Target, ribosome silencing factor from Desulfonatronovibrio: MNDKPESLKKVNIILNNKLKMLGGLLSDKKARDILLFNVSNYSSVFEGIIVATAHGNRHCRALADHLLDEIKKQNLEYLGMEGYQEGEWILLDLNEIIIHLFTEETRLFYNLEGFWTKGSKIELTETPGTNS

Starting antibody Fv, heavy and light variable domains: VH: DVQLQESGPSLVKPSQTLSLTCSVTGDSIINDFWSWIRKFPGNRLEYMGYVMPGNYGRYNPSLKSRISITRDTSKNQYYLDLNSVTTEDTATYYCANVELDYWGQGTLVTVSA VL: DIVLTQSPATLSVTPGNSVSLSCRASQSVSNNLHWYQQKSHESPRLLIKFASALMSGIPSRFSGSGSGTDFTLSINSVETEDFGMYFCQQGKGRRITFGGGTKLEIK

Computed backbone of the complex, before any changes:
Amino acid sequence: MNDKPESLKKVNIILNNKLKMLGGLLSDKKARDILLFNVSNYSSVFEGIIVATAHGNRHCRALADHLLDEIKKQNLEYLGMEGYQEGEWILLDLNEIIIHLFTEETRLFYNLEGFWTKGSKIELTETPGTNS
Amino acid sequence: DVQLQESGPSLVKPSQTLSLTCSVTGDSIINDFWSWIRKFPGNRLEYMGYVMPGNYGRYNPSLKSRISITRDTSKNQYYLDLNSVTTEDTATYYCANVELDYWGQGTLVTVSA
Amino acid sequence: DIVLTQSPATLSVTPGNSVSLSCRASQSVSNNLHWYQQKSHESPRLLIKFASALMSGIPSRFSGSGSGTDFTLSINSVETEDFGMYFCQQGKGRRITFGGGTKLEIK
Repeated sequence: MNDKPESLKKVNIILNNKLKMLGGLLSDKKARDILLFNVSNYSSVFEGIIVATAHGNRHCRALADHLLDEIKKQNLEYLGMEGYQEGEWILLDLNEIIIHLFTEETRLFYNLEGFWTKGSKIELTETPGTNS
Repeated sequence: DVQLQESGPSLVKPSQTLSLTCSVTGDSIINDFWSWIRKFPGNRLEYMGYVMPGNYGRYNPSLKSRISITRDTSKNQYYLDLNSVTTEDTATYYCANVELDYWGQGTLVTVSA
Repeated sequence: DIVLTQSPATLSVTPGNSVSLSCRASQSVSNNLHWYQQKSHESPRLLIKFASALMSGIPSRFSGSGSGTDFTLSINSVETEDFGMYFCQQGKGRRITFGGGTKLEIK
């Protein structure tokens, strides 16, 4: 009575681990309100989504820089980045994962995470909601 | 009910830019992401790409840098621009939301000298 | 790119009979395969997501099965309104591809 074959369970585990790893990096660099979505079973277009809040424009760019270094280190697919200069909303496109970094004001204005409310949220297992 | 309607020229000359508009009614375009798909003679479908807020487009690599998809929230419209067309771009063009559950009627565009 | 091969290209059927339409992927797509119907002079209509999940408002005579590379759309007791083109689709982001289609026509 499984809704999913074993191969789908493996693919979801791999994607979830990538999301948690990238989310953990953002938490280590003091991003706030980090949301991780796996929507691969609900969307025909999207798979992994990360949304996080930076404290300001410089912090947003710094988070993007850190992610770019890790993407290279882990040999993850990288297709591009938008919004870096302004630092109010930076989008990193990793094909299977799209990362949205916002300043708080811009995040509230767009409310982009509401688009994926049907999906499964993934909790960070090592850093539950802490930005000390 | 969400409704989508394509508009634009039905005839475009080779080397020109094909520009189409999708008008959305029944919902605001801020509530979704928006795509273009085309159907060639012989019934082959090709996904062209979609646009997110901030005008970030994700495009089919086969269209390289010829394609641009943009949106205008004040008009509740989004747009396709396809540069440097050839007769191979003759197709019926459809607008749709990103999940492909709402489609426009389609508009036939012929590229001919 | 992943190539989707649909067969047969044309399927002739008498209303009331059941049919199966095939879609084969050039490499595994897990269950990331979706089915569309396009009737003459209409837009495509999403029937089935993720190989087997029937969309709201689609008649229960439609069903989908398969995973990996081999997928089937089945129509139990074809009705006259079912004639038209059927397409499978795979992929996410900018790597979405469609099959070449199967035409379902009256025998």

At the start, the heavy chain covers a largely hydrophobic patch that includes target F46, L91, L112 and F115, and reaches the acidic D93 beside it. Both chains meet the target loop from S40 to F46, while light CDR-L1 rests against L8 on a helix. Residues are numbered sequentially along each chain, without an antibody numbering scheme.

All structures and binding effects here are computational predictions, with no experimental measurement behind them. Each variant is compared with its parent, the best design up to that point.

## Variant 1: light 31

Changing N to F at light position 31 leaves predicted affinity about the same. The asparagine in CDR-L1 lies against target L8, and the larger ring keeps that contact while reaching P5. Extra hydrophobic surface seems to be worth little here, and the parent stays.

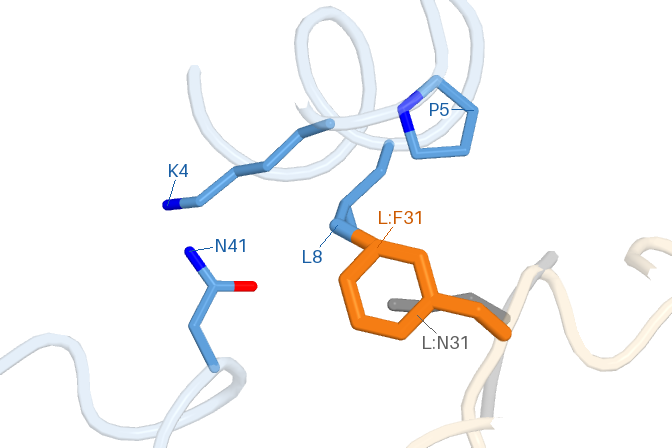
Light N to F at position 31 near target P5 and L8, with the old side chain gray, the new one orange and target residues blue. Each close-up shows one of several predicted models, with close polar atoms joined by dashes; a bond that most other predictions lack is treated as absent in the text.

## Variant 2: light 30

Next door, S to D at light position 30 is also predicted to be neutral. Serine and aspartate both touch target L8, and the new charge finds no partner. The substitution is dropped.

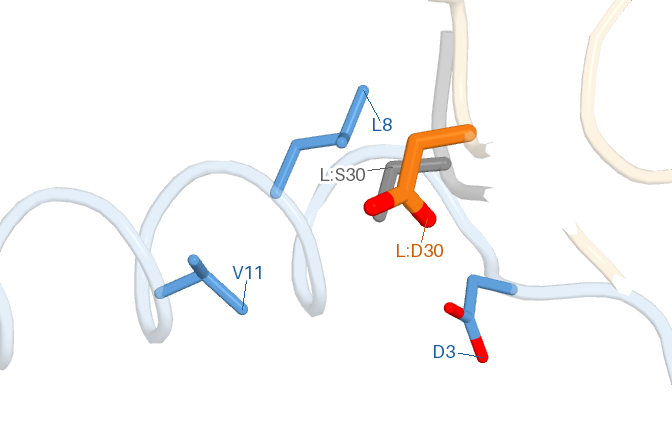
Light S to D at position 30, with target D3, L8 and V11.

## Variant 3: heavy 58 and 99, light 50

This variant combines R to N at heavy position 58, E to T at heavy position 99 and F to Q at light position 50. Predicted affinity decreases sharply.

In the parent, heavy R58 forms a salt bridge with target D93, heavy E99 hydrogen-bonds to S43 and S44, and light F50 lies along S40 to S43. The variant cannot be placed reliably on the target, so its contacts are unknown. Disturbing these interactions together is a plausible cause, but the blame cannot be divided. None of the substitutions is kept.

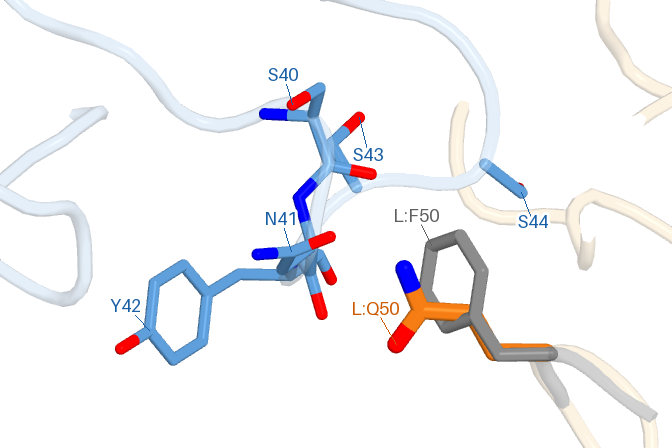
Light F to Q at position 50, laid onto the parent's pose beside target S40 to S44.

## Variant 4: heavy 50, light 91

Pairing Y to F at heavy position 50 with G to R at light position 91 makes little difference to predicted binding. The heavy ring contacts target V45 and F46 with or without its hydroxyl. Where glycine only grazes S44, arginine hydrogen-bonds to the backbone of S44 and V45 and forms a salt bridge with E47.

Heavy F33 and V98 lose some packing, however, and burying a charge has a cost. Either might offset the new bonds. The parent is retained.

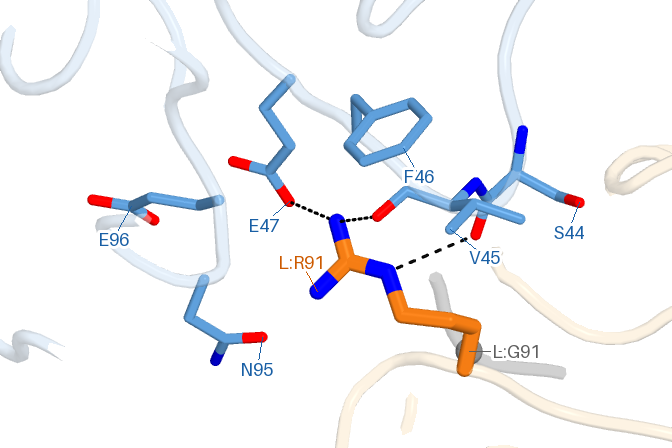
Light G to R at position 91, with target S44, V45, F46 and E47.

## Variant 5: heavy 99, light 93

With E to Q at heavy position 99 and G to L at light position 93, the antibody is expected to be a much weaker binder. Glutamine still bonds to target S43 and the S44 backbone, but loses the S44 side chain. Leucine gives up the glycine's backbone hydrogen bond to V45, and the antibody shifts on the target.

A neutral amide generally accepts hydrogen bonds less strongly than a carboxylate, which may matter, though the two effects cannot be separated. Both substitutions are discarded.

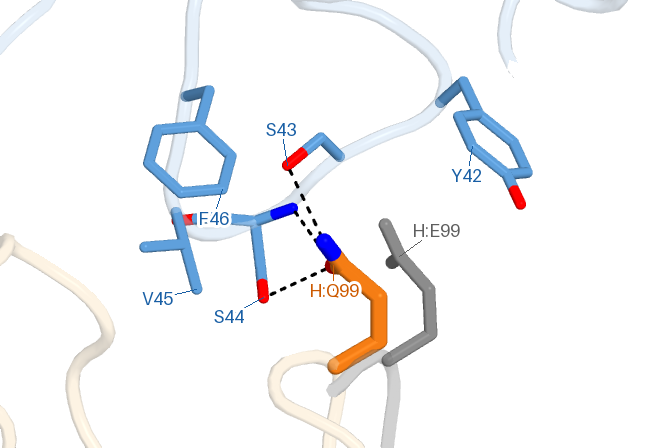
Heavy E to Q at position 99, with target Y42 to F46.

## Variant 6: light 31, 34 and 89

The light chain takes N to R at position 31, H to L at position 34 and Q to N at position 89. Predicted affinity barely moves. Arginine adds target P5 to the L8 contact, leucine touches S44 as histidine does, and neither residue at 89 steadily meets the target. These positions appear tolerant, and the parent stands.

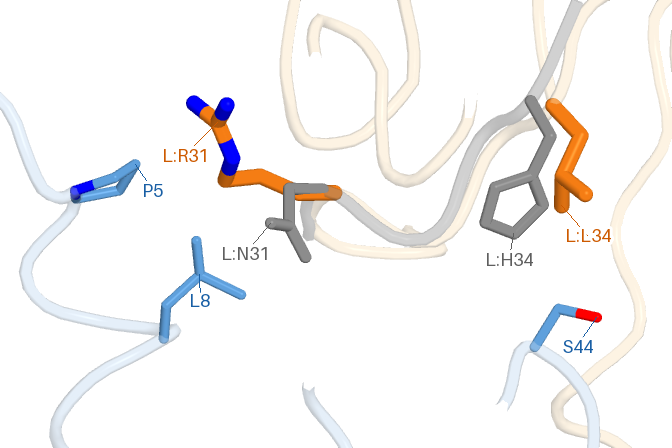
Light N to R at position 31 and H to L at position 34, with target P5, L8 and S44.

## Variant 7: heavy 53, light 31

Together, P to G at heavy position 53 and N to I at light position 31 are predicted to boost binding. The proline in CDR-H2 packs against target W89, Y110 and L112, whereas glycine only brushes W89 and L91. Light I31 has no steady contact, so neither new residue explains the gain directly.

The pose shifts, bringing heavy M52 onto target F46 and I98 and heavy Y56 onto G80. A more flexible loop may settle better, although those contacts also appear in neutral variants. This variant becomes the parent.

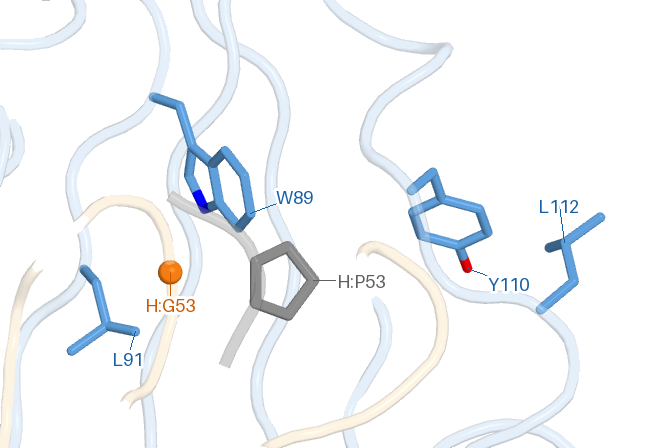
Heavy P to G at position 53, with target W89, L91, Y110 and L112.

## Variant 8: heavy 58

On its own, R to H at heavy position 58 is expected to hurt binding. Arginine forms a salt bridge with target D93 and hydrogen-bonds to N95. Histidine, shorter and mostly uncharged, makes only glancing contact with L79 and D93. The pose moves, and light K92 loses its bonds to the S40 and S43 backbone. This part of the target seems to need a long, positive side chain, so arginine stays.

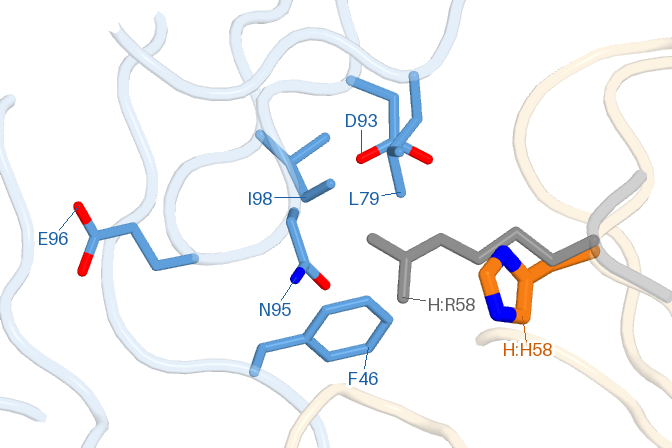
Heavy R to H at position 58, with target L79, D93, N95 and I98.

## Variant 9: heavy 98, light 91

Predicted affinity decreases with V to M at heavy position 98 and G to N at light position 91. Locally, both look attractive: methionine adds target F46 to valine's V45 contact, and asparagine hydrogen-bonds to S44, which glycine hardly reaches.

Elsewhere, heavy R58 loses a bond to target N95, light K92 one to S40, and light F50 its contact with S43. The added bulk may displace established interactions, but neither substitution is tested alone. Both are dropped.

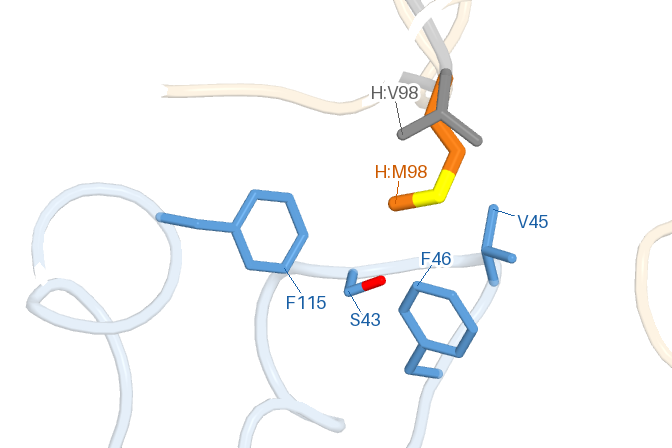
Heavy V to M at position 98, with target S43, V45, F46 and F115.

## Variant 10: heavy 54 and 99, light 30

Here the substitutions are G to L at heavy position 54, E to D at heavy position 99 and S to G at light position 30. The result is expected to be a stronger binder.

Glycine 54 has no steady contact, while leucine packs against target W89 and bonds to E82 through its backbone. Aspartate gives up glutamate's contact with F115 but preserves the charge and the hydrogen bonds to S43 and S44. Light position 30 loses only a faint touch on L8. Heavy I30 also gains W89 and L112. Better coverage of W89 is a reasonable explanation, though not an isolated one. All three substitutions enter the parent.

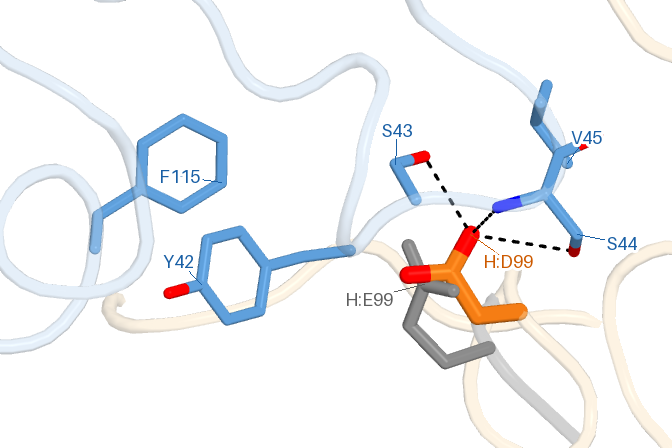
Heavy E to D at position 99, with target S43, S44 and F115.

## Variant 11: heavy 33

Predicted affinity increases with F to Y at heavy position 33. The phenylalanine in CDR-H1 sits against target F46, I98 and F115. Tyrosine keeps these, adds packing with H100 and W116, and hydrogen-bonds to H100. As this is the only substitution, the credit belongs to it, probably because the hydroxyl finds a polar partner without sacrificing the ring's hydrophobic fit. It is carried forward.

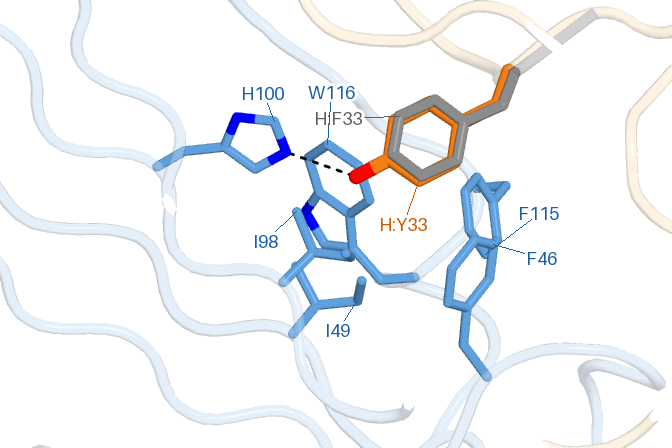
Heavy F to Y at position 33, with target F46, I98, H100, F115 and W116.

## Variant 12: heavy 101, light 52

Introducing D to E at heavy position 101 and S to R at light position 52 has no clear effect on predicted binding. Either acid merely skims target Y42. Light S52 makes no steady contact, and arginine brings a positive charge near the likewise positive K4. Neither adds a useful interaction, and the parent is unchanged.

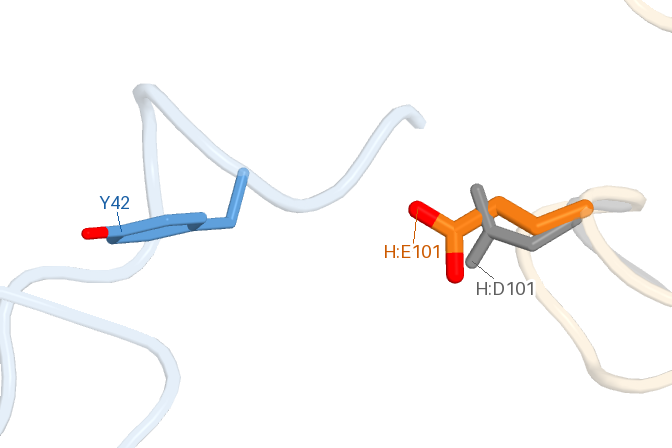
Heavy D to E at position 101, with target Y42.

## Variant 13: heavy 31, light 93

A variant with N to L at heavy position 31 and G to F at light position 93 is expected to bind about as well as its parent. Leucine trades asparagine's contact with target G114 for the hydrophobic L112 and F115. Phenylalanine loses the glycine's backbone bonds to V45 and N95 and gains nothing steady.

A gain and a loss may cancel, or both may be small. Either way, replacing light G93 does not always bring the predicted drop seen in variant 5. Neither substitution is adopted.

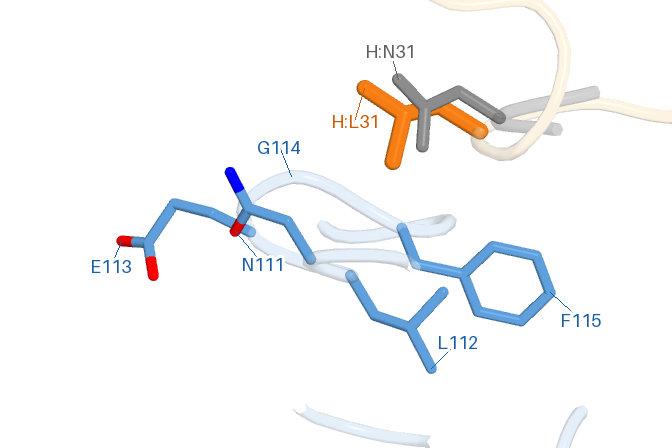
Heavy N to L at position 31, with target L112, G114 and F115.

## Variant 14: light 50

The single substitution F to A at light position 50 is predicted to diminish binding. The ring in CDR-L2 lies against target N41 and Y42, and alanine's methyl group reaches neither. The lost packing is the likely cause, so phenylalanine is retained.

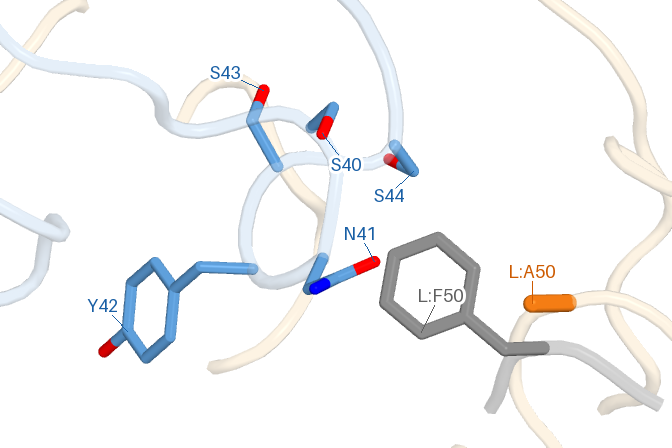
Light F to A at position 50, with target S40 to S44.

## Variant 15: heavy 54

Exchanging L for I at heavy position 54 leaves predicted affinity essentially level. Both isomers pack against target W89 and make the backbone bond to E82, suggesting that the exact branching matters little. Leucine remains in the parent.

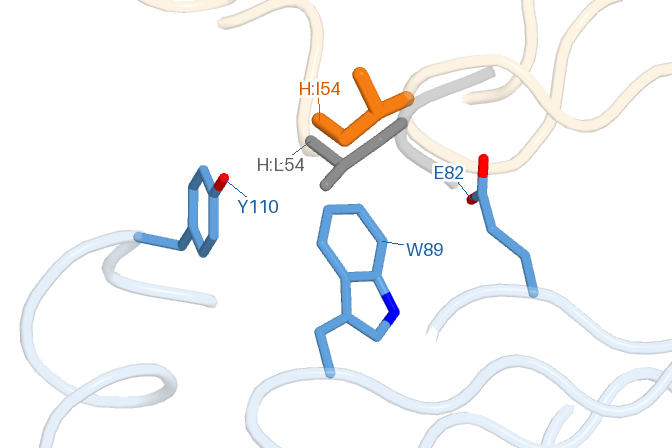
Heavy L to I at position 54, with target E82, W89 and Y110.

## Variant 16: heavy 32 and 54

Combining D to V at heavy position 32 with L to M at heavy position 54 is expected to hurt binding badly. Methionine keeps leucine's contacts with target E82 and W89, and neither residue at 32 steadily touches the target, so direct contacts do not explain the drop.

Nearby, heavy I30 loses target W89 and heavy Y33 loses I98. Aspartate may help shape CDR-H1, but methionine cannot be ruled out as the cause. Both substitutions are discarded.

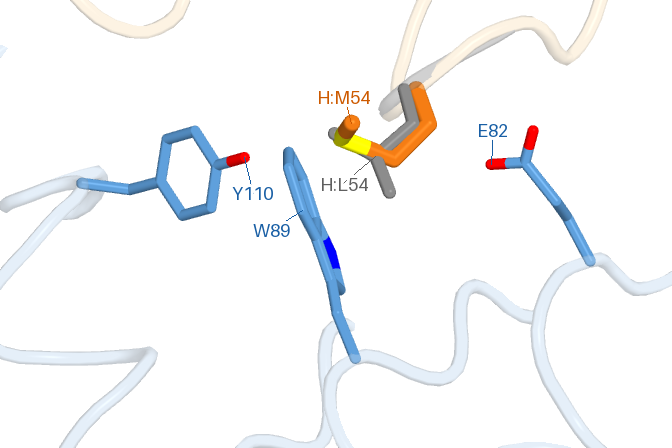
Heavy L to M at position 54, with target E82, W89 and Y110.

## The final design

The best design overall is variant 11: VH: DVQLQESGPSLVKPSQTLSLTCSVTGDSIINDYWSWIRKFPGNRLEYMGYVMGLNYGRYNPSLKSRISITRDTSKNQYYLDLNSVTTEDTATYYCANVDLDYWGQGTLVTVSA VL: DIVLTQSPATLSVTPGNSVSLSCRASQSVGINLHWYQQKSHESPRLLIKFASALMSGIPSRFSGSGSGTDFTLSINSVETEDFGMYFCQQGKGRRITFGGGTKLEIK

Its heavy chain carries F to Y at position 33, P to G at 53, G to L at 54 and E to D at 99. Its light chain carries S to G at position 30 and N to I at 31. It is predicted to bind far more strongly than the starting antibody, with a confidently modelled interface.

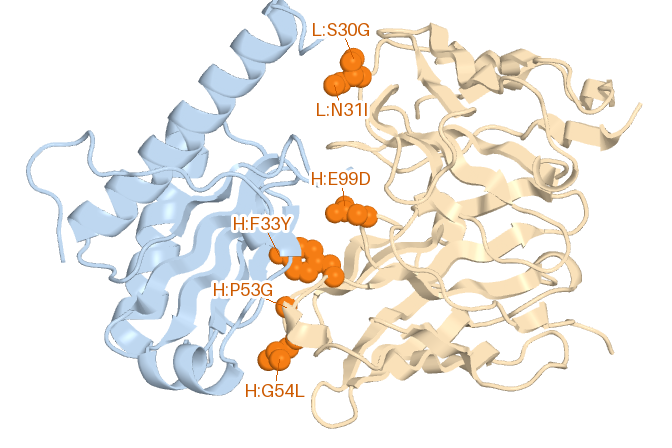
The final complex, with the target pale blue, the antibody pale orange and side chains that differ from the start as orange spheres.

## What this target wants

Single substitutions give the firmest guidance. The predictions favor tyrosine at heavy 33, with its ring among target F46, I98 and F115 and a hydrogen bond to H100. They favor arginine at heavy 58 for D93 and N95, and a large ring at light 50 against N41 and Y42.

Combined substitutions suggest an acid at heavy 99 for target S43 and S44, and glycine at heavy 53 beside a branched hydrophobic residue at 54 that covers W89. Heavy Y56, against target E82, L91 and D93, and light K92, against the S40 to E47 stretch, also carry the modelled interface, though neither is varied.

The predictions argue against shortening heavy 58 or trimming light 50. More tentatively, they discourage neutralizing heavy 99, enlarging heavy 98 and light 91 together, or altering heavy D32 along with L54. Added contact near target L8 brings little, and new bonds elsewhere are best judged alongside the ones they displace.